# Mutating a nanobody against PemK

The target is the growth inhibitor PemK from Actinomycetota, a member of a family of bacterial toxins. The sequence shown may be one domain of the protein.

Target sequence: MRGEVFELRAPRGSRGHEQSGSRYVVVVQSDQLPLSTWLVAPTSTSARAASFRPEIQIGTTTTRVLAEQTAAVDPARLGGSVGFLSRDEIRRVDAALRIVLDL

Starting nanobody (VHH, 121 residues): QVQLQESGGGVVGPGGSLRLACAFSGRLSDVDKVAWFRQTPGEERDFVAAITMSDNKTSYGDFVEGRFTITRDNAKNTVNLQMNFLKPEDTADYYCAAIRTYPGRGSIVYWGQGTQVTVSS

Structure prediction before any mutation:
Amino acid sequence: MRGEVFELRAPRGSRGHEQSGSRYVVVVQSDQLPLSTWLVAPTSTSARAASFRPEIQIGTTTTRVLAEQTAAVDPARLGGSVGFLSRDEIRRVDAALRIVLDL
Amino acid sequence: QVQLQESGGGVVGPGGSLRLACAFSGRLSDVDKVAWFRQTPGEERDFVAAITMSDNKTSYGDFVEGRFTITRDNAKNTVNLQMNFLKPEDTADYYCAAIRTYPGRGSIVYWGQGTQVTVSS
């Protein structure tokens, strides 16, 4: 669902030493689109701040949504749902996507 | 097809309690998650609470601050939202949503009609 946060599983055939830690994605596609792949933006706690990387809360953890890394994923690669963004968090993600896509 | 109907809204004073129910008609086994959202005029829907049907794991919006509890009642075929310590800021239309994920199709969201909660001082 748009604004839903999922755990991301490591892709099969992951590169050697690059996969570590918990990763999350935010679903950013419209709920009116019955897509076979989902459009998601990943998160990172270590990413540098930028106007197109809004902060969100996942439990007690503050992280950044990497709007510039928005991609289509197979929903089968997603782990458990951990909740939904607030309305204000979704608005900041939407603003970040407009910056990234020059809209 | 999943059909949803909310009930339990009403008017209550600050600090009061209400219990919302989301009643399902159709096959609840086809639903992956049930969530509650709220909406005020001129705003988008805001997340309140969700329950995953496979394992009963729950999640809450930050503004809930431990005041609300989402539960499943299999006997009544409902998902309920117990709301305690209500504040004027909780005044909204409350909607339940059923989320069903199809392999190869993504997710479909079924919405109820909503139930009004009014917290007046």

Numbering is sequential along each chain and follows no antibody scheme. All structures and outcomes here came from computation, with nothing measured in an assay.

The site spanned the target's N-terminus (M1 and E4), a stretch from D31 to W38, the region around F84, and the helical residues R87 and R91. The nanobody's CDR3 lay against the first two, while CDR1, CDR2 and framework residues gathered around target F84. Acidic framework residues faced the two arginines. Each variant was made from the current lead, initially the starting nanobody, and compared with it.

## 1. T101M

T101M, in CDR3, was predicted to weaken binding. Threonine rested against target W38, and methionine kept that contact without adding another. The longer, more flexible side chain brought no visible return, but the contacts did not explain the loss.

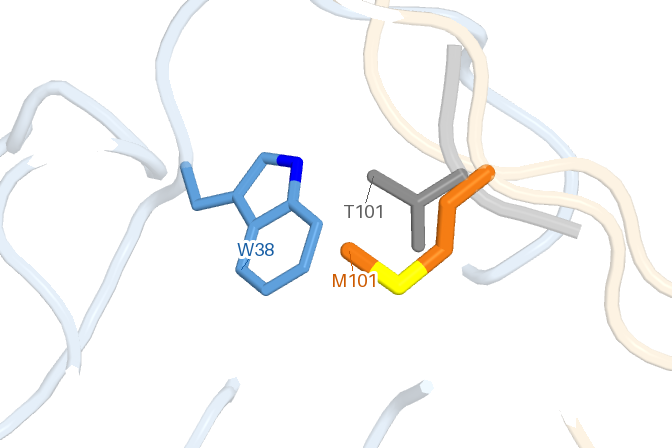
The T101M site beside target W38, with the old side chain in gray, the new one in orange and target residues in blue. Only one of the repeated predictions is pictured each time, with dashes for its possible hydrogen bonds; the text counts only contacts that most of the models share.

## 2. I99N

I99N, also in CDR3, left predicted binding about the same. Isoleucine had touched target M1 and F84, whereas the polar asparagine only grazed M1. Binder K33 and G106 lost hydrogen bonds, while binder K57 gained one to the backbone of target S81 and binder I108 met target P34. These shifts may have balanced out, and the mutation was not kept.

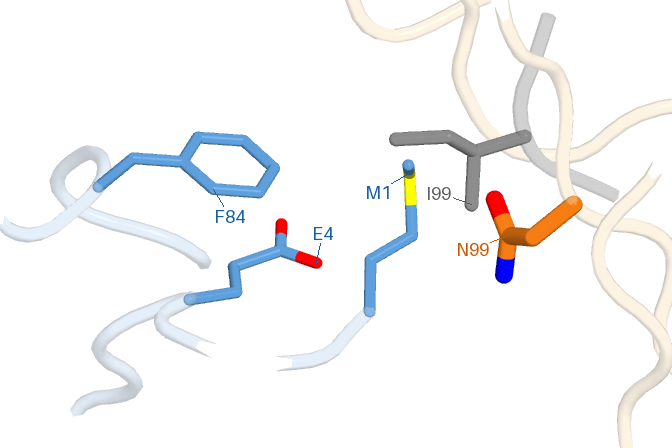
I99N with target M1, E4 and F84.

## 3. G106D

The calculation strongly disfavored G106D. This CDR3 glycine had made a backbone-to-backbone hydrogen bond with target L35, and with aspartate the complex could not be modelled reliably. Glycine allows backbone shapes and close approaches that other residues resist, so the loop may have depended on it, though no new contacts were available to confirm this.

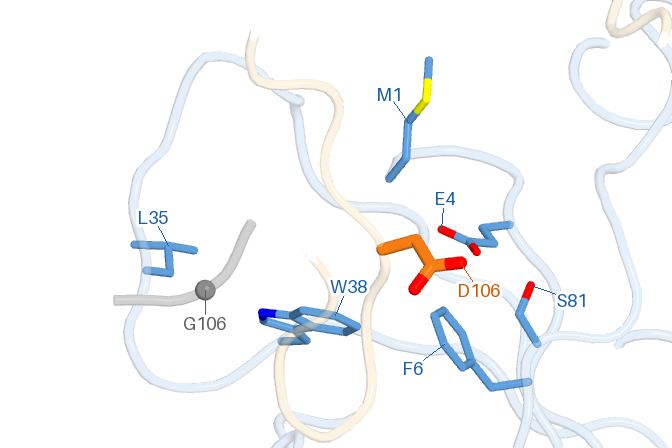
G106D laid onto the earlier design's pose, with target residues including L35 and W38.

## 4. S59R

S59R, in CDR2, was predicted to weaken binding. Serine had only brushed target V82 and G83. Arginine leaned against V82 and hydrogen-bonded to its backbone, but binder K33 lost its hydrogen bond to target S81. The new contacts may not have repaid the cost of placing a long, charged side chain beside uncharged residues.

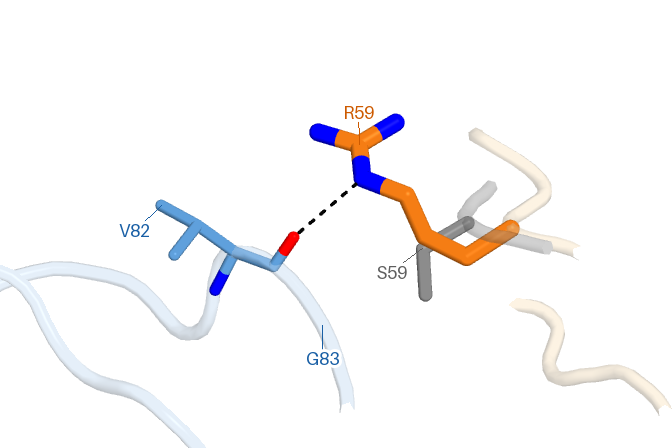
S59R beside target V82 and G83.

## 5. S107R

The CDR3 mutation S107R was disfavored by the calculation. Arginine kept serine's contact with target W38 and added a salt bridge to target E4, while binder I108 reached target P34. However, binder G106 lost its backbone bond to target L35, and binder A50 left target F84. Reaching E4 from here may have pulled the loop out of its preferred position.

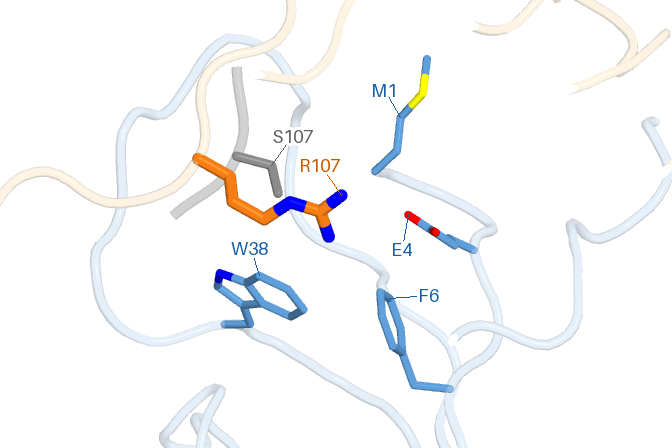
S107R with target M1, E4, F6 and W38.

## 6. T101Y

T101Y made little difference to predicted binding. Tyrosine retained the contact with target W38, extended to target F6 and hydrogen-bonded to target E4, while the bond between binder K33 and target S81 disappeared. The position could evidently hold a ring, but the extra contacts gave no net gain, so threonine stayed.

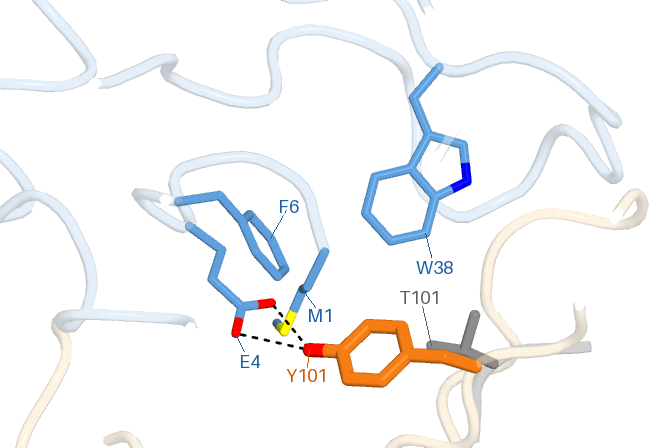
T101Y among target M1, E4, F6 and W38.

## 7. V109W

V109W, in CDR3, was predicted to weaken binding sharply. Valine had sat against target M1 and D31, and the tryptophan variant yielded no dependable model of the complex. A plausible reading is that the large indole ring did not fit a space suited to a compact side chain.

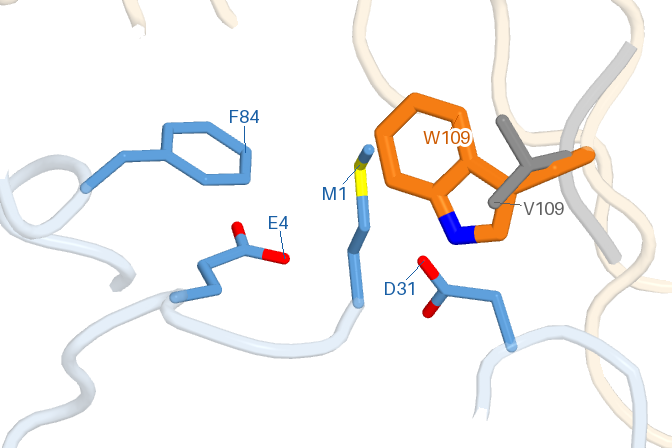
V109W superimposed on the earlier design's pose, with target M1, E4, D31 and F84.

## 8. K33A

The calculation was essentially indifferent to K33A, in CDR1. Lysine had formed a salt bridge with target E4, hydrogen-bonded to target S81 and touched target F84. Alanine made no lasting contact, although a like-charge approach between binder E44 and target D94 also vanished. Lysine apparently contributed less than its contacts suggested, perhaps because burying a charge is costly. The current lead was unchanged.

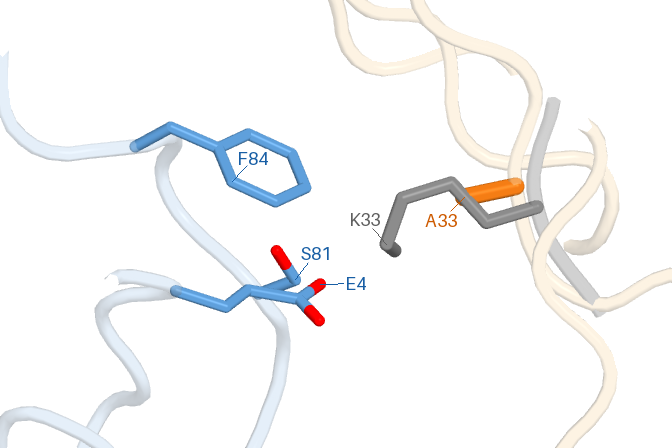
K33A with target E4, S81 and F84.

## 9. S59T

With S59T, predicted binding stayed about level. Threonine turned serine's glancing approach into a closer contact with target G83, and binder K57 gained a hydrogen bond to the backbone of target S81. Another small, neutral residue thus seemed acceptable here, but it was not carried forward.

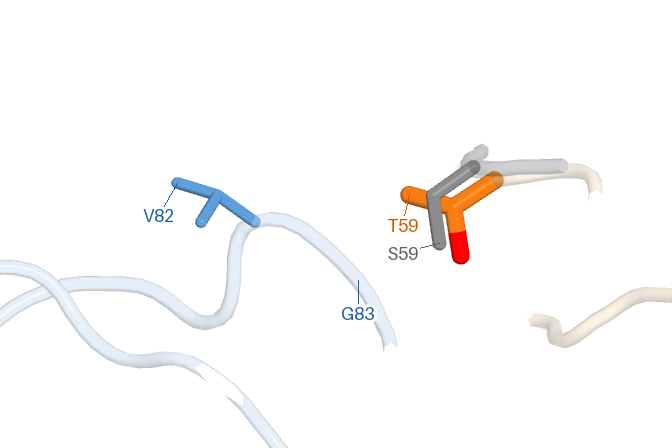
S59T next to target V82 and G83.

## 10. I99Y

I99Y was heavily disfavored by the calculation. Tyrosine still touched target M1 but exchanged target F84 for W38, and binder A50 also lost F84. A rigid ring may have wedged the surfaces apart near F84, although the contact changes alone did not account for so large a drop.

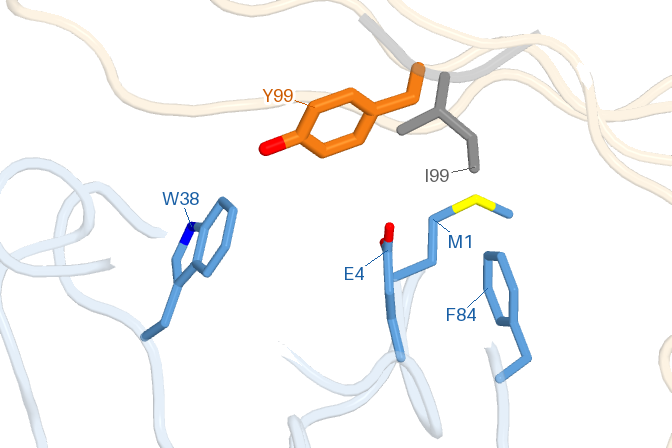
I99Y with target M1, E4, W38 and F84.

## 11. S107I

S107I was roughly neutral in the calculation. Like serine, isoleucine lay against target W38 and found no other partner, while binder K33 lost its hydrogen bond to target S81. Added hydrophobicity alone appeared to offer little here, and the mutation was set aside.

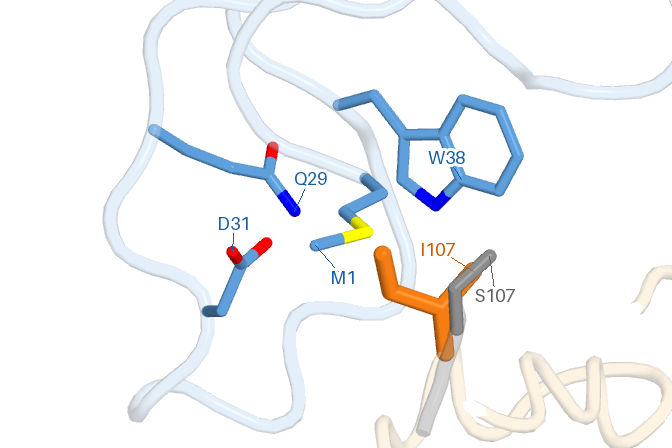
S107I with target M1, Q29, D31 and W38.

## 12. S59D

S59D was predicted to weaken binding. Aspartate lost even serine's faint contact with target V82 and G83, and binder A50 slipped off target F84. With both charges now disfavored and threonine tolerated, this position seemed to prefer a small, uncharged residue.

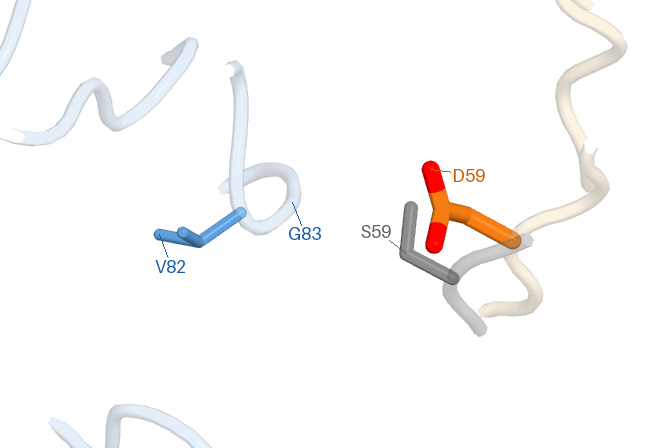
S59D near target V82 and G83.

## 13. V109Y

The calculation came out strongly against V109Y. Tyrosine stayed against target M1 and hydrogen-bonded to its backbone and to target E4, but gave up target D31. Three other contacts broke: binder A50 with target F84, binder I99 with target M1, and binder G106 with target L35. Together with the tryptophan result, this suggested that a large ring here displaces its neighbors.

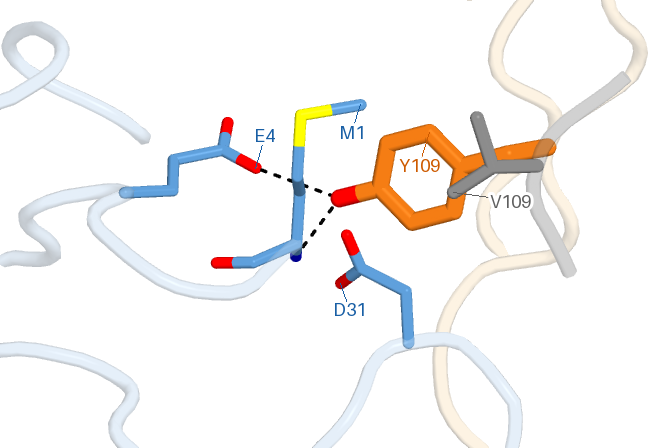
V109Y with target M1, E4 and D31.

## 14. I99R

I99R was predicted to strengthen binding, and it became the current lead. Arginine kept target M1, traded target F84 for W38 and formed a salt bridge with target E4. Tyrosine had made the same trade without the bridge, so a flexible chain ending in a positive charge was probably the useful feature.

The surroundings shifted too. Binder K33 and A97 gained contact with target M1, binder W111 lost it, and K33 left target F84. The backbone bond to target L35 passed from binder G106 to S107.

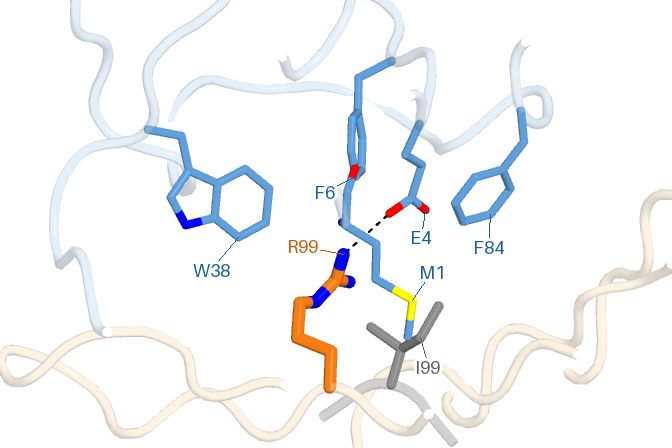
I99R among target M1, E4, F6, W38 and F84.

## 15. S107N

Added to I99R, S107N was disfavored by the calculation. Asparagine preserved both the backbone bond to target L35 and the contact with target W38. Because the partners were unchanged, the contacts offered no explanation for the decline.

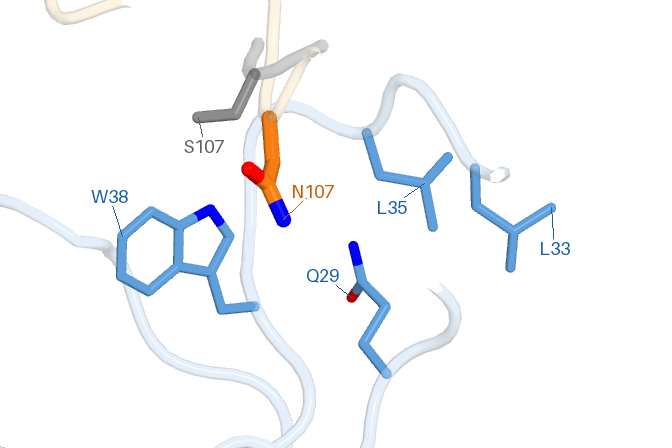
S107N with target Q29, L33, L35 and W38.

## 16. S107Y

S107Y was favored by the calculation and joined I99R in the current lead. The position lost its backbone bond to target L35, but tyrosine spread across target M1, Q29, D31 and W38 and hydrogen-bonded to D31. A broad ring with a polar tip probably suited this mixed surface, which the other replacements had not covered.

Binder R105 also gained a backbone hydrogen bond with target W38 and a salt bridge to target D74. Binder K33 moved from target M1 back to F84, while binder A50 and A97 lost target F84 and M1, respectively.

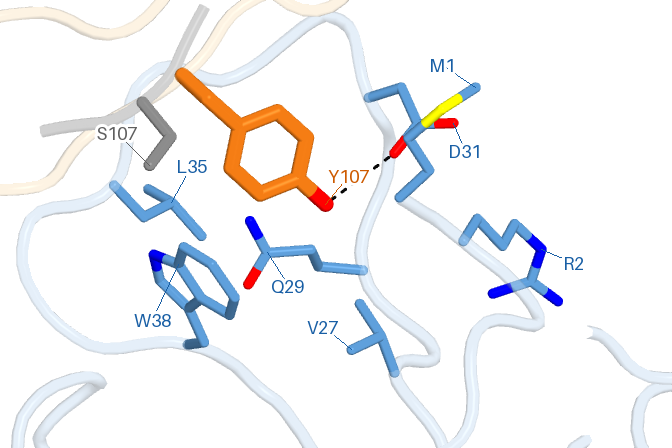
S107Y with target residues including M1, Q29, D31 and W38.

## 17. K33V

K33V was predicted to strengthen binding and was carried forward with I99R and S107Y. Valine gave up lysine's bonds to target E4 and S81 but kept target F84, which binder A35 and A50 now touched as well. Binder E44 gained a backbone hydrogen bond with target R87, while binder E43, K57 and R105 each lost a contact.

With binder R99 already paired to target E4, lysine may have been redundant, and a compact hydrophobic residue could close around F84. Alanine had missed F84, but it was tested in a different background, so the comparison was only suggestive.

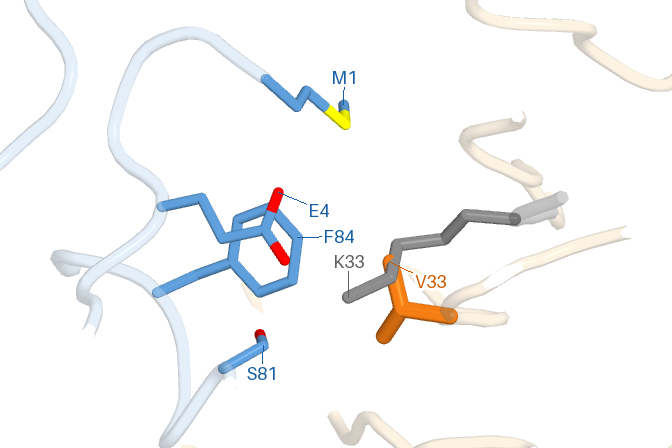
K33V with target M1, E4, S81 and F84.

## 18. R105A

R105A, in CDR3, produced no clear change in predicted binding. Arginine and alanine alike only skimmed target P34, L35 and S36. The long, charged side chain therefore seemed dispensable, but removing it brought no gain and the mutation was not adopted.

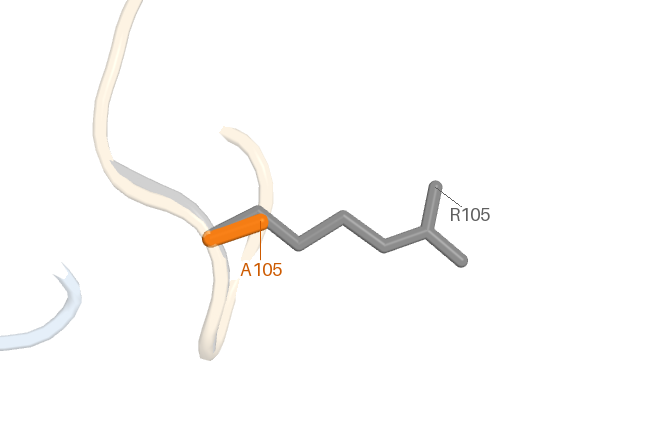
The R105A site, with no target residue close enough to be drawn.

## The resulting design

The best design was K33V+I99R+S107Y. It was predicted to bind far more strongly than the starting nanobody, and its interface was modelled with confidence.

Final sequence: QVQLQESGGGVVGPGGSLRLACAFSGRLSDVDVVAWFRQTPGEERDFVAAITMSDNKTSYGDFVEGRFTITRDNAKNTVNLQMNFLKPEDTADYYCAARRTYPGRGYIVYWGQGTQVTVSS

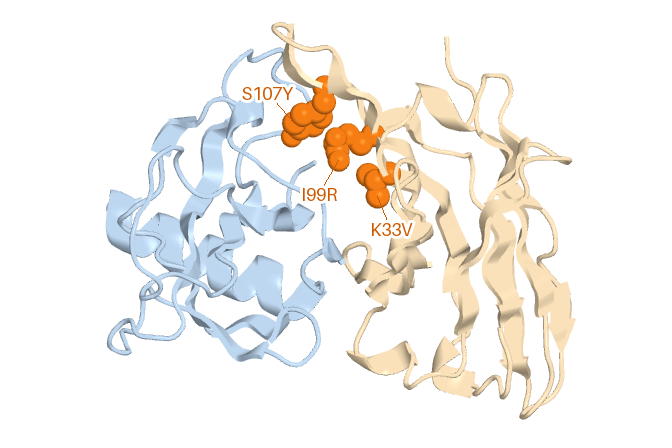
The whole final complex, with the target in pale blue, the binder in pale orange and side chains that differ from the start as orange spheres.

## What this target wants from a binder

The predictions favored nonpolar cover for two target residues: F84, surrounded by binder V33, A35, F37, F47 and A50, and M1, met by binder F37, R99, Y107, V109 and W111. They favored arginine at binder position 99 to pair with target E4, and tyrosine at 107 to lie against target W38 and hydrogen-bond to target D31. With those in place, valine was preferred to lysine at 33. Binder E43, E44 and D46 engaged target R87 and R91 in the final model, although no variant tested their contribution.

The calculation also favored keeping binder glycine 106 beside target L35, a compact valine at 109 and a small, neutral residue at 59. The changes to avoid were large aromatics at 109, tyrosine at 99, aspartate at 106, either charge at 59, methionine at 101, and arginine or asparagine at 107. A new hydrogen bond or salt bridge was not enough by itself, since several disfavored variants gained one while losing contacts elsewhere.